Student: How does a nanobody grip a largely helical surface that mixes aromatic rings and alanines with charged side chains? The target is an ECF-subfamily RNA polymerase sigma-70 factor from Micromonosporaceae.

Target: MSPPVRDRDRGTLEPVPATGASATGASAVAGFDEFYAANFDSLTLQLCAYTGDLAFAQDLVQDAFCRALPRWQTISMYDNPTAWVRRVAWNLAKNRFRQVRRAFAAAARMRPATVDAPTADRVDLVRALAKVPARARRVFILYHIADLSIADIAVQEQAAENTVKSWLRRARLVLAEELAEKWTEDDGAGSR

Starting nanobody: EVQLVESGGRLVRTGGSLRLSCAASGFTFSKWNMGWFRQAPGKEREVVAAIMPSGFFTWHADFVKGRFTISRDNAKNTVYLQMNSLKPEDTAVYYCAALYLTRSGGFRVYWGQGTQVTVSS

Tutor: It must accommodate both chemistries. Every structure here, and every verdict on binding, is computed rather than measured. Numbering is sequential along each chain, not an antibody scheme.

Student: The first candidate changes threonine 102 to serine, glycine 106 to serine and phenylalanine 107 to isoleucine, all in CDR3. What happens?

Tutor: Computed binding goes up, making this the baseline for comparison. The pose shifts, and Ile107 keeps only target Ala103 from the ring's broader footprint. Previously idle, position 102 grazes the target and 106 hydrogen-bonds to its Asp116. Binder Tyr100 meets target Asp147, and binder Arg103 forms a salt bridge with target Asp59. No single substitution can take the credit.

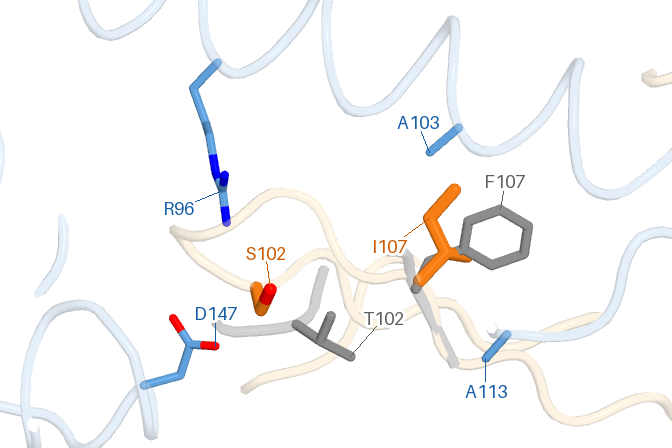
Phenylalanine 107 to isoleucine and threonine 102 to serine near target Arg96, Ala103 and Asp147, with old side chains gray, new ones orange and target residues blue. Only one of the repeated predictions is pictured each time, with dashes for its possible hydrogen bonds; some don't hold up in repeat predictions, and the text doesn't count them.

Student: What about phenylalanine 57 to threonine in CDR2, with leucine 101 to tyrosine and arginine 108 to lysine in CDR3?

Tutor: Predicted affinity is far lower, and no reliable pose emerges. Binder Phe57 normally rests against target Phe56 and Phe97, and binder Leu101 against target Arg96, Gln99 and Val100. Disturbing either patch could be responsible.

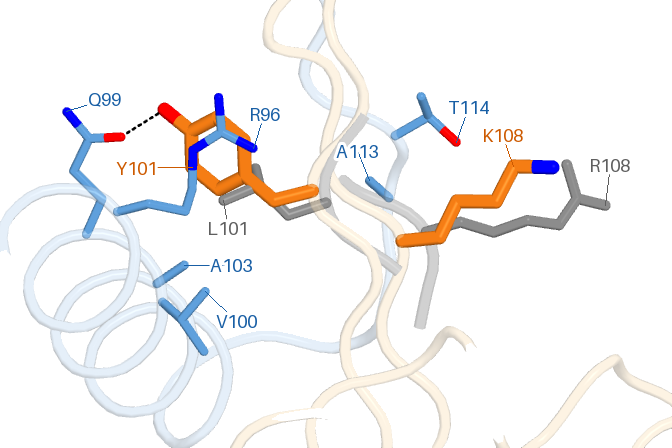
Leucine 101 to tyrosine and arginine 108 to lysine, with target Arg96, Gln99 and Val100.

Student: And phenylalanine 56 to valine with phenylalanine 57 to methionine, in CDR2?

Tutor: The pair comes out ahead in the prediction and becomes the baseline. Val56 keeps target Thr51 and adds Gly52. Met57 keeps target Phe97, trading target Phe56 for Tyr50 and Thr51. Slimmer hydrophobic side chains may fit here better than adjacent rings.

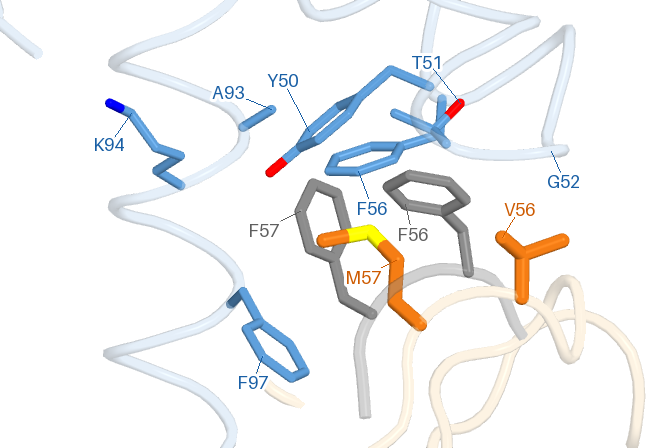
Phenylalanine 56 to valine and phenylalanine 57 to methionine, with target Tyr50, Thr51 and Phe97.

Student: Suppose we change valine 56 to leucine and, in CDR3, leucine 99 to arginine?

Tutor: That is predicted to be very harmful, leaving the nanobody's placement uncertain. Binder Leu99 covers target Ala103 and Phe104, probably a poor home for a charge, though Leu56 may contribute.

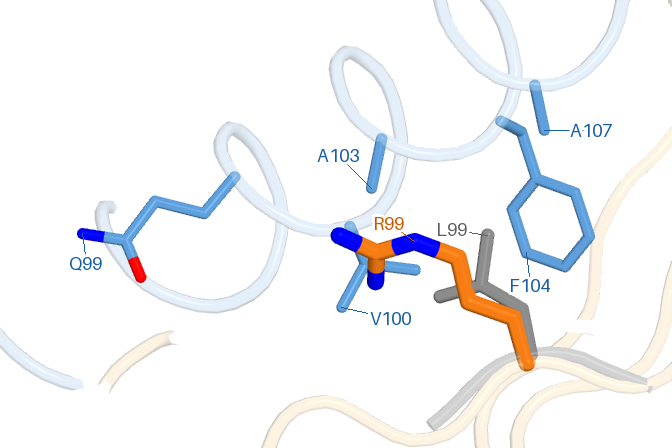
Leucine 99 to arginine, overlaid on the earlier pose beside target Ala103 and Phe104.

Student: Valine 56 to alanine, alone?

Tutor: Computed binding goes down. Alanine only brushes target Thr51 and Gly52, and its neighbor Met57 loses target Thr51. A methyl group seems too short to maintain this packing.

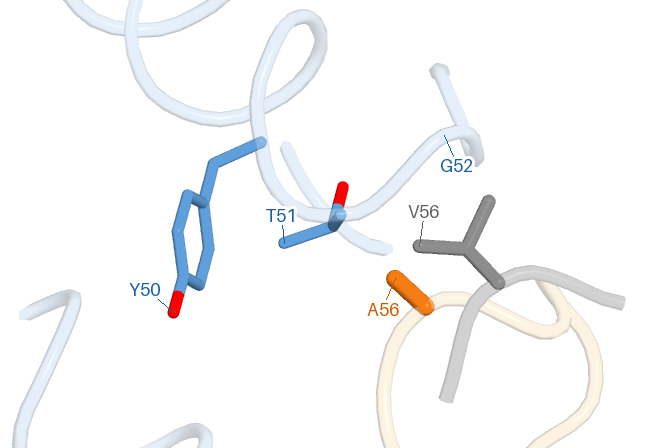
Valine 56 to alanine beside target Tyr50, Thr51 and Gly52.

Student: How does asparagine 33 to aspartate fare, in CDR1?

Tutor: It is computed to be unfavorable. Both side chains lie against target Val100 and Phe104, so the likely cost is putting a charge beside nonpolar groups.

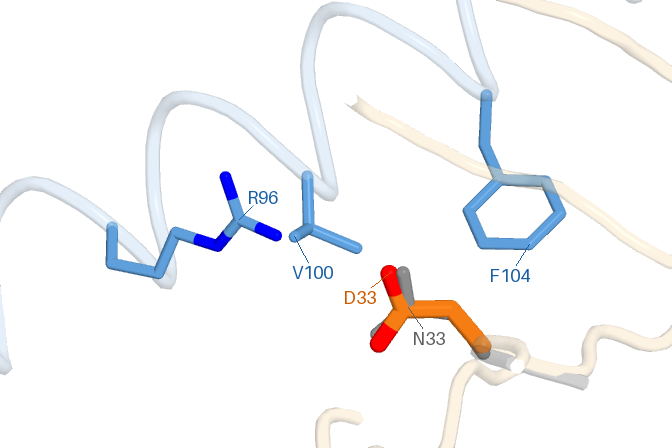
Asparagine 33 to aspartate beside target Val100 and Phe104.

Student: What of serine 102 to aspartate with isoleucine 107 to phenylalanine?

Tutor: This candidate comes out behind in the prediction. The ring regains target Ala106, Ala107 and Met110, but the pose moves. Position 102 loses the baseline's backbone hydrogen bond to target Arg96, and binder Tyr100 leaves target Asp147. Extra packing apparently fails to compensate.

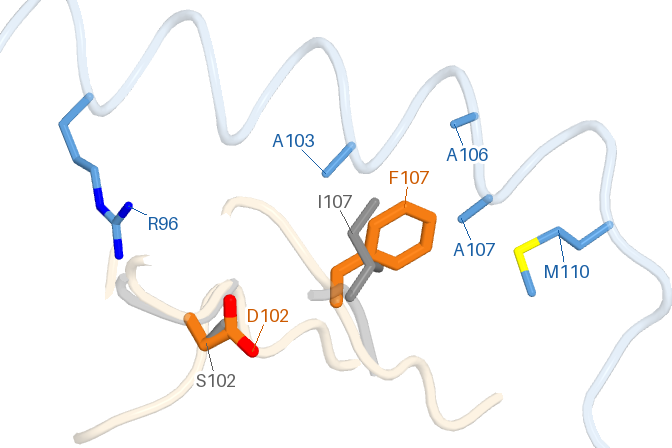
Serine 102 to aspartate and isoleucine 107 to phenylalanine, with target Arg96, Ala103 and Met110.

Student: And arginine 103 to leucine, in CDR3?

Tutor: Predicted affinity is lower. The arginine forms salt bridges with target Asp59 and Asp147 and hydrogen-bonds to the target backbone at Tyr143, Asp147 and Leu148. Leucine's side chain can do neither, which probably explains the loss. In a shifted pose, it merely grazes target Val123.

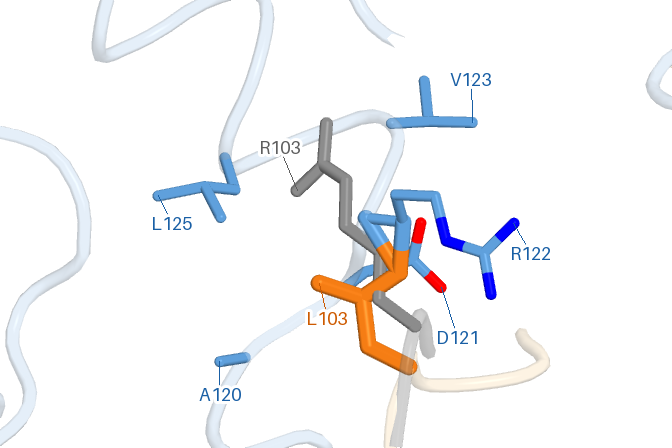
Arginine 103 to leucine, with the old binder overlaid on the new pose near target Val123.

Student: Asparagine 33 to serine, leucine 99 to isoleucine and, also in CDR3, serine 104 to threonine?

Tutor: Together they are predicted to be harmful. The pose shifts and Ser33 loses target Val100, while Ile99 keeps leucine's partners and position 104 still has no stable one. Shortening residue 33 is a plausible cause, but is not isolated.

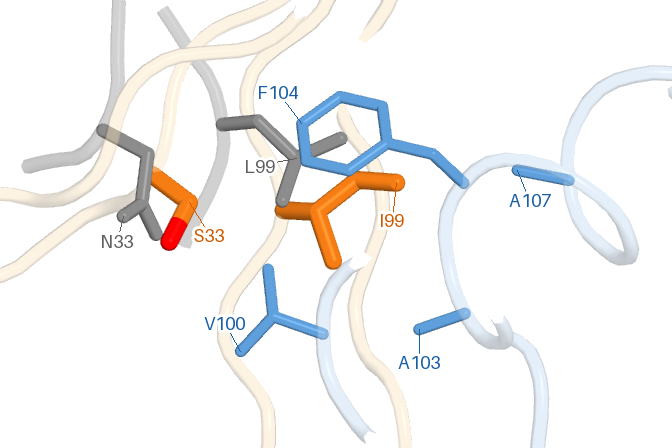
Asparagine 33 to serine and leucine 99 to isoleucine, with target Val100, Ala103 and Phe104.

Student: What does serine 106 to asparagine do?

Tutor: It is predicted to be harmless but no improvement, so serine stays. In this baseline Ser106 no longer holds the target steadily, and asparagine makes no lasting contact either.

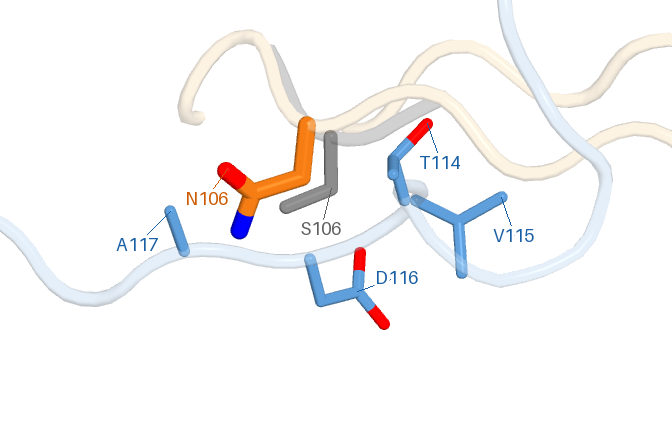
Serine 106 to asparagine near target Val115 and Asp116.

Student: And serine 54 to glycine, in CDR2?

Tutor: Predicted affinity is higher, and glycine joins the baseline. Serine's hydrogen bond to the backbone of target Thr51 disappears, and contact with target Gly52 and Asp53 fades. The contacts don't explain the gain; perhaps glycine eases the loop's turn.

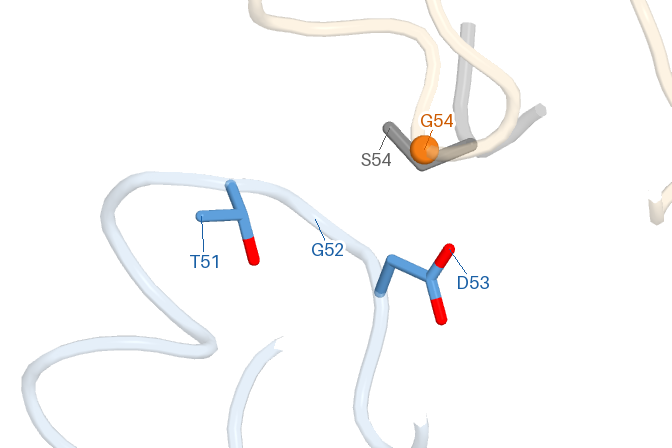
Serine 54 to glycine beside target Thr51, Gly52 and Asp53.

Student: Arginine 108 to glutamine?

Tutor: Computed binding is essentially unchanged, and the baseline stands. Neither side chain engages the target consistently.

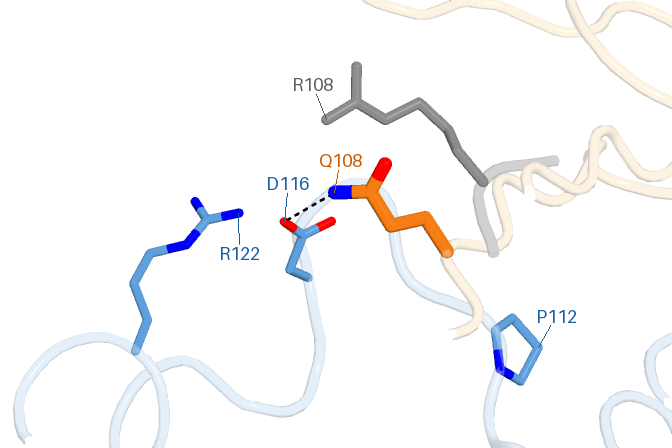
Arginine 108 to glutamine, with target Pro112, Asp116 and Arg122.

Student: How about glycine 35 to leucine in CDR1, with leucine 101 to lysine and serine 104 to methionine?

Tutor: The combination is computed to be strongly unfavorable, with no dependable pose. Binder Gly35 just reaches target Phe104, so leucine might crowd it, while Lys101 puts a charge where leucine packs. Binder Ser104 only skims target His144. Their effects cannot be separated.

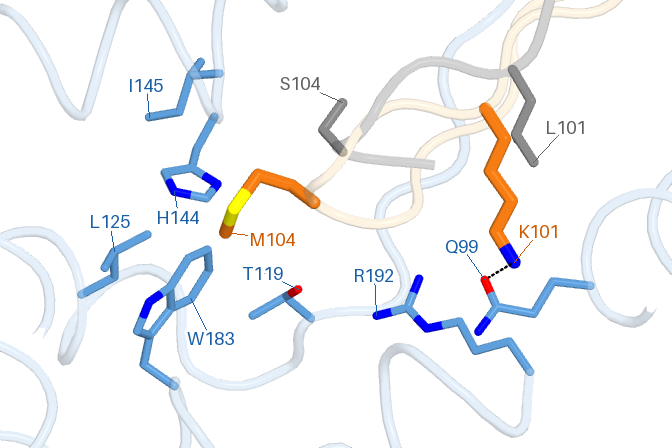
Leucine 101 to lysine and serine 104 to methionine, with target Gln99 and His144.

Student: And leucine 101 to aspartate by itself?

Tutor: Computed binding drops. Aspartate keeps the backbone hydrogen bond to target Arg96 and adds a salt bridge, but surrenders packing against target Arg96, Gln99 and Val100. That packing appears worth more than the charge pair.

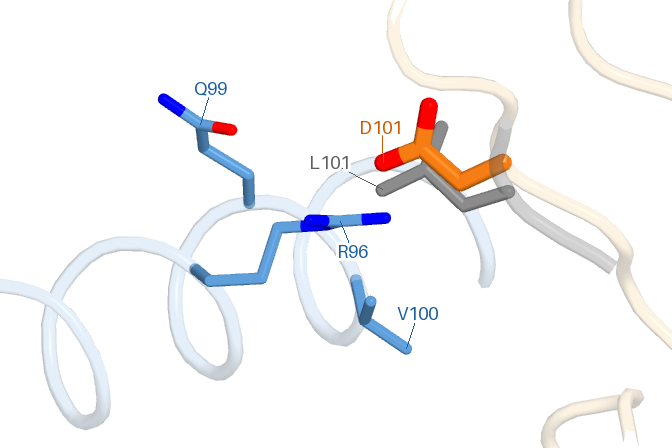
Leucine 101 to aspartate beside target Arg96, Gln99 and Val100.

Student: What about leucine 99 to glycine, tyrosine 100 to arginine and serine 102 to glycine?

Tutor: That candidate falls far behind in the prediction. In an altered pose, Gly99 scarcely reaches target Phe104, Arg100 lacks tyrosine's hydrogen bond to target Asp147, and Gly102 releases target Arg96. Two glycines may also loosen CDR3.

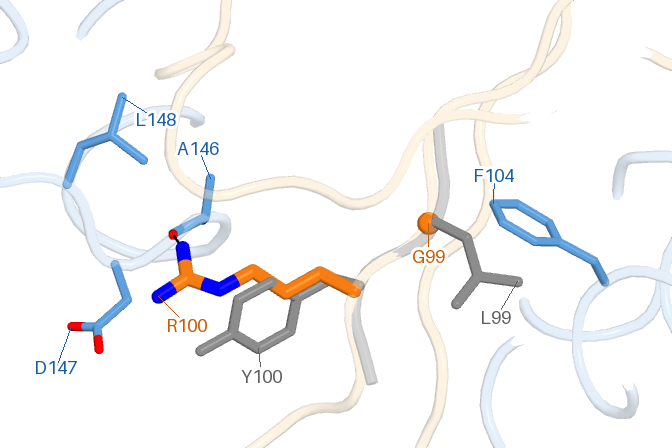
Leucine 99 to glycine and tyrosine 100 to arginine, with target Phe104 and Asp147.

Student: Which design is best overall?

Tutor: The one carrying Gly54, Val56, Met57, Ser102, Ser106 and Ile107. It comes out far ahead of the start in the prediction, with moderate confidence in its interface.

Its sequence: EVQLVESGGRLVRTGGSLRLSCAASGFTFSKWNMGWFRQAPGKEREVVAAIMPGGVMTWHADFVKGRFTISRDNAKNTVYLQMNSLKPEDTAVYYCAALYLSRSGSIRVYWGQGTQVTVSS

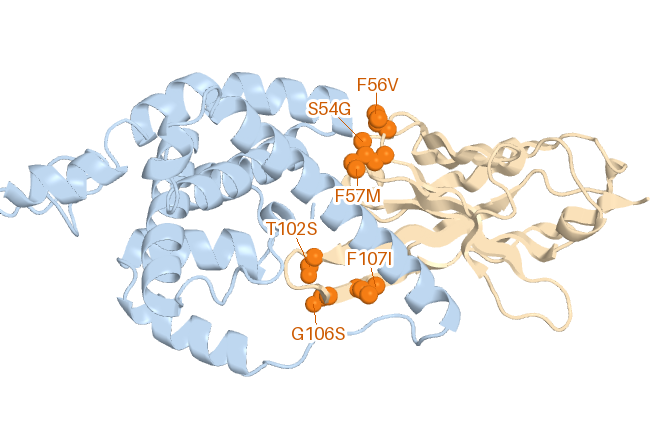
The whole complex, with the target pale blue, the binder pale orange and substituted side chains as orange spheres.

Student: So what does this target want?

Tutor: The predictions favor uncharged cover for target Phe104, from binder Asn33, Phe37, Val47, Ala50 and Leu99, and hydrophobic packing around target Phe97, from binder Met52, Met57 and Trp59. In CDR2 they prefer valine over alanine at 56 and glycine over serine at 54. In CDR3 they favor leucine at 101 and arginine at 103, which meets target Asp59 and Asp147, alongside hydrogen bonds from binder Tyr100 and Ser102. Binder positions 106 and 108 tolerate the polar alternatives tried. The predictions argue against aspartate at 33 or 101, against losing Arg103 and, less certainly, against charge or glycine at 99.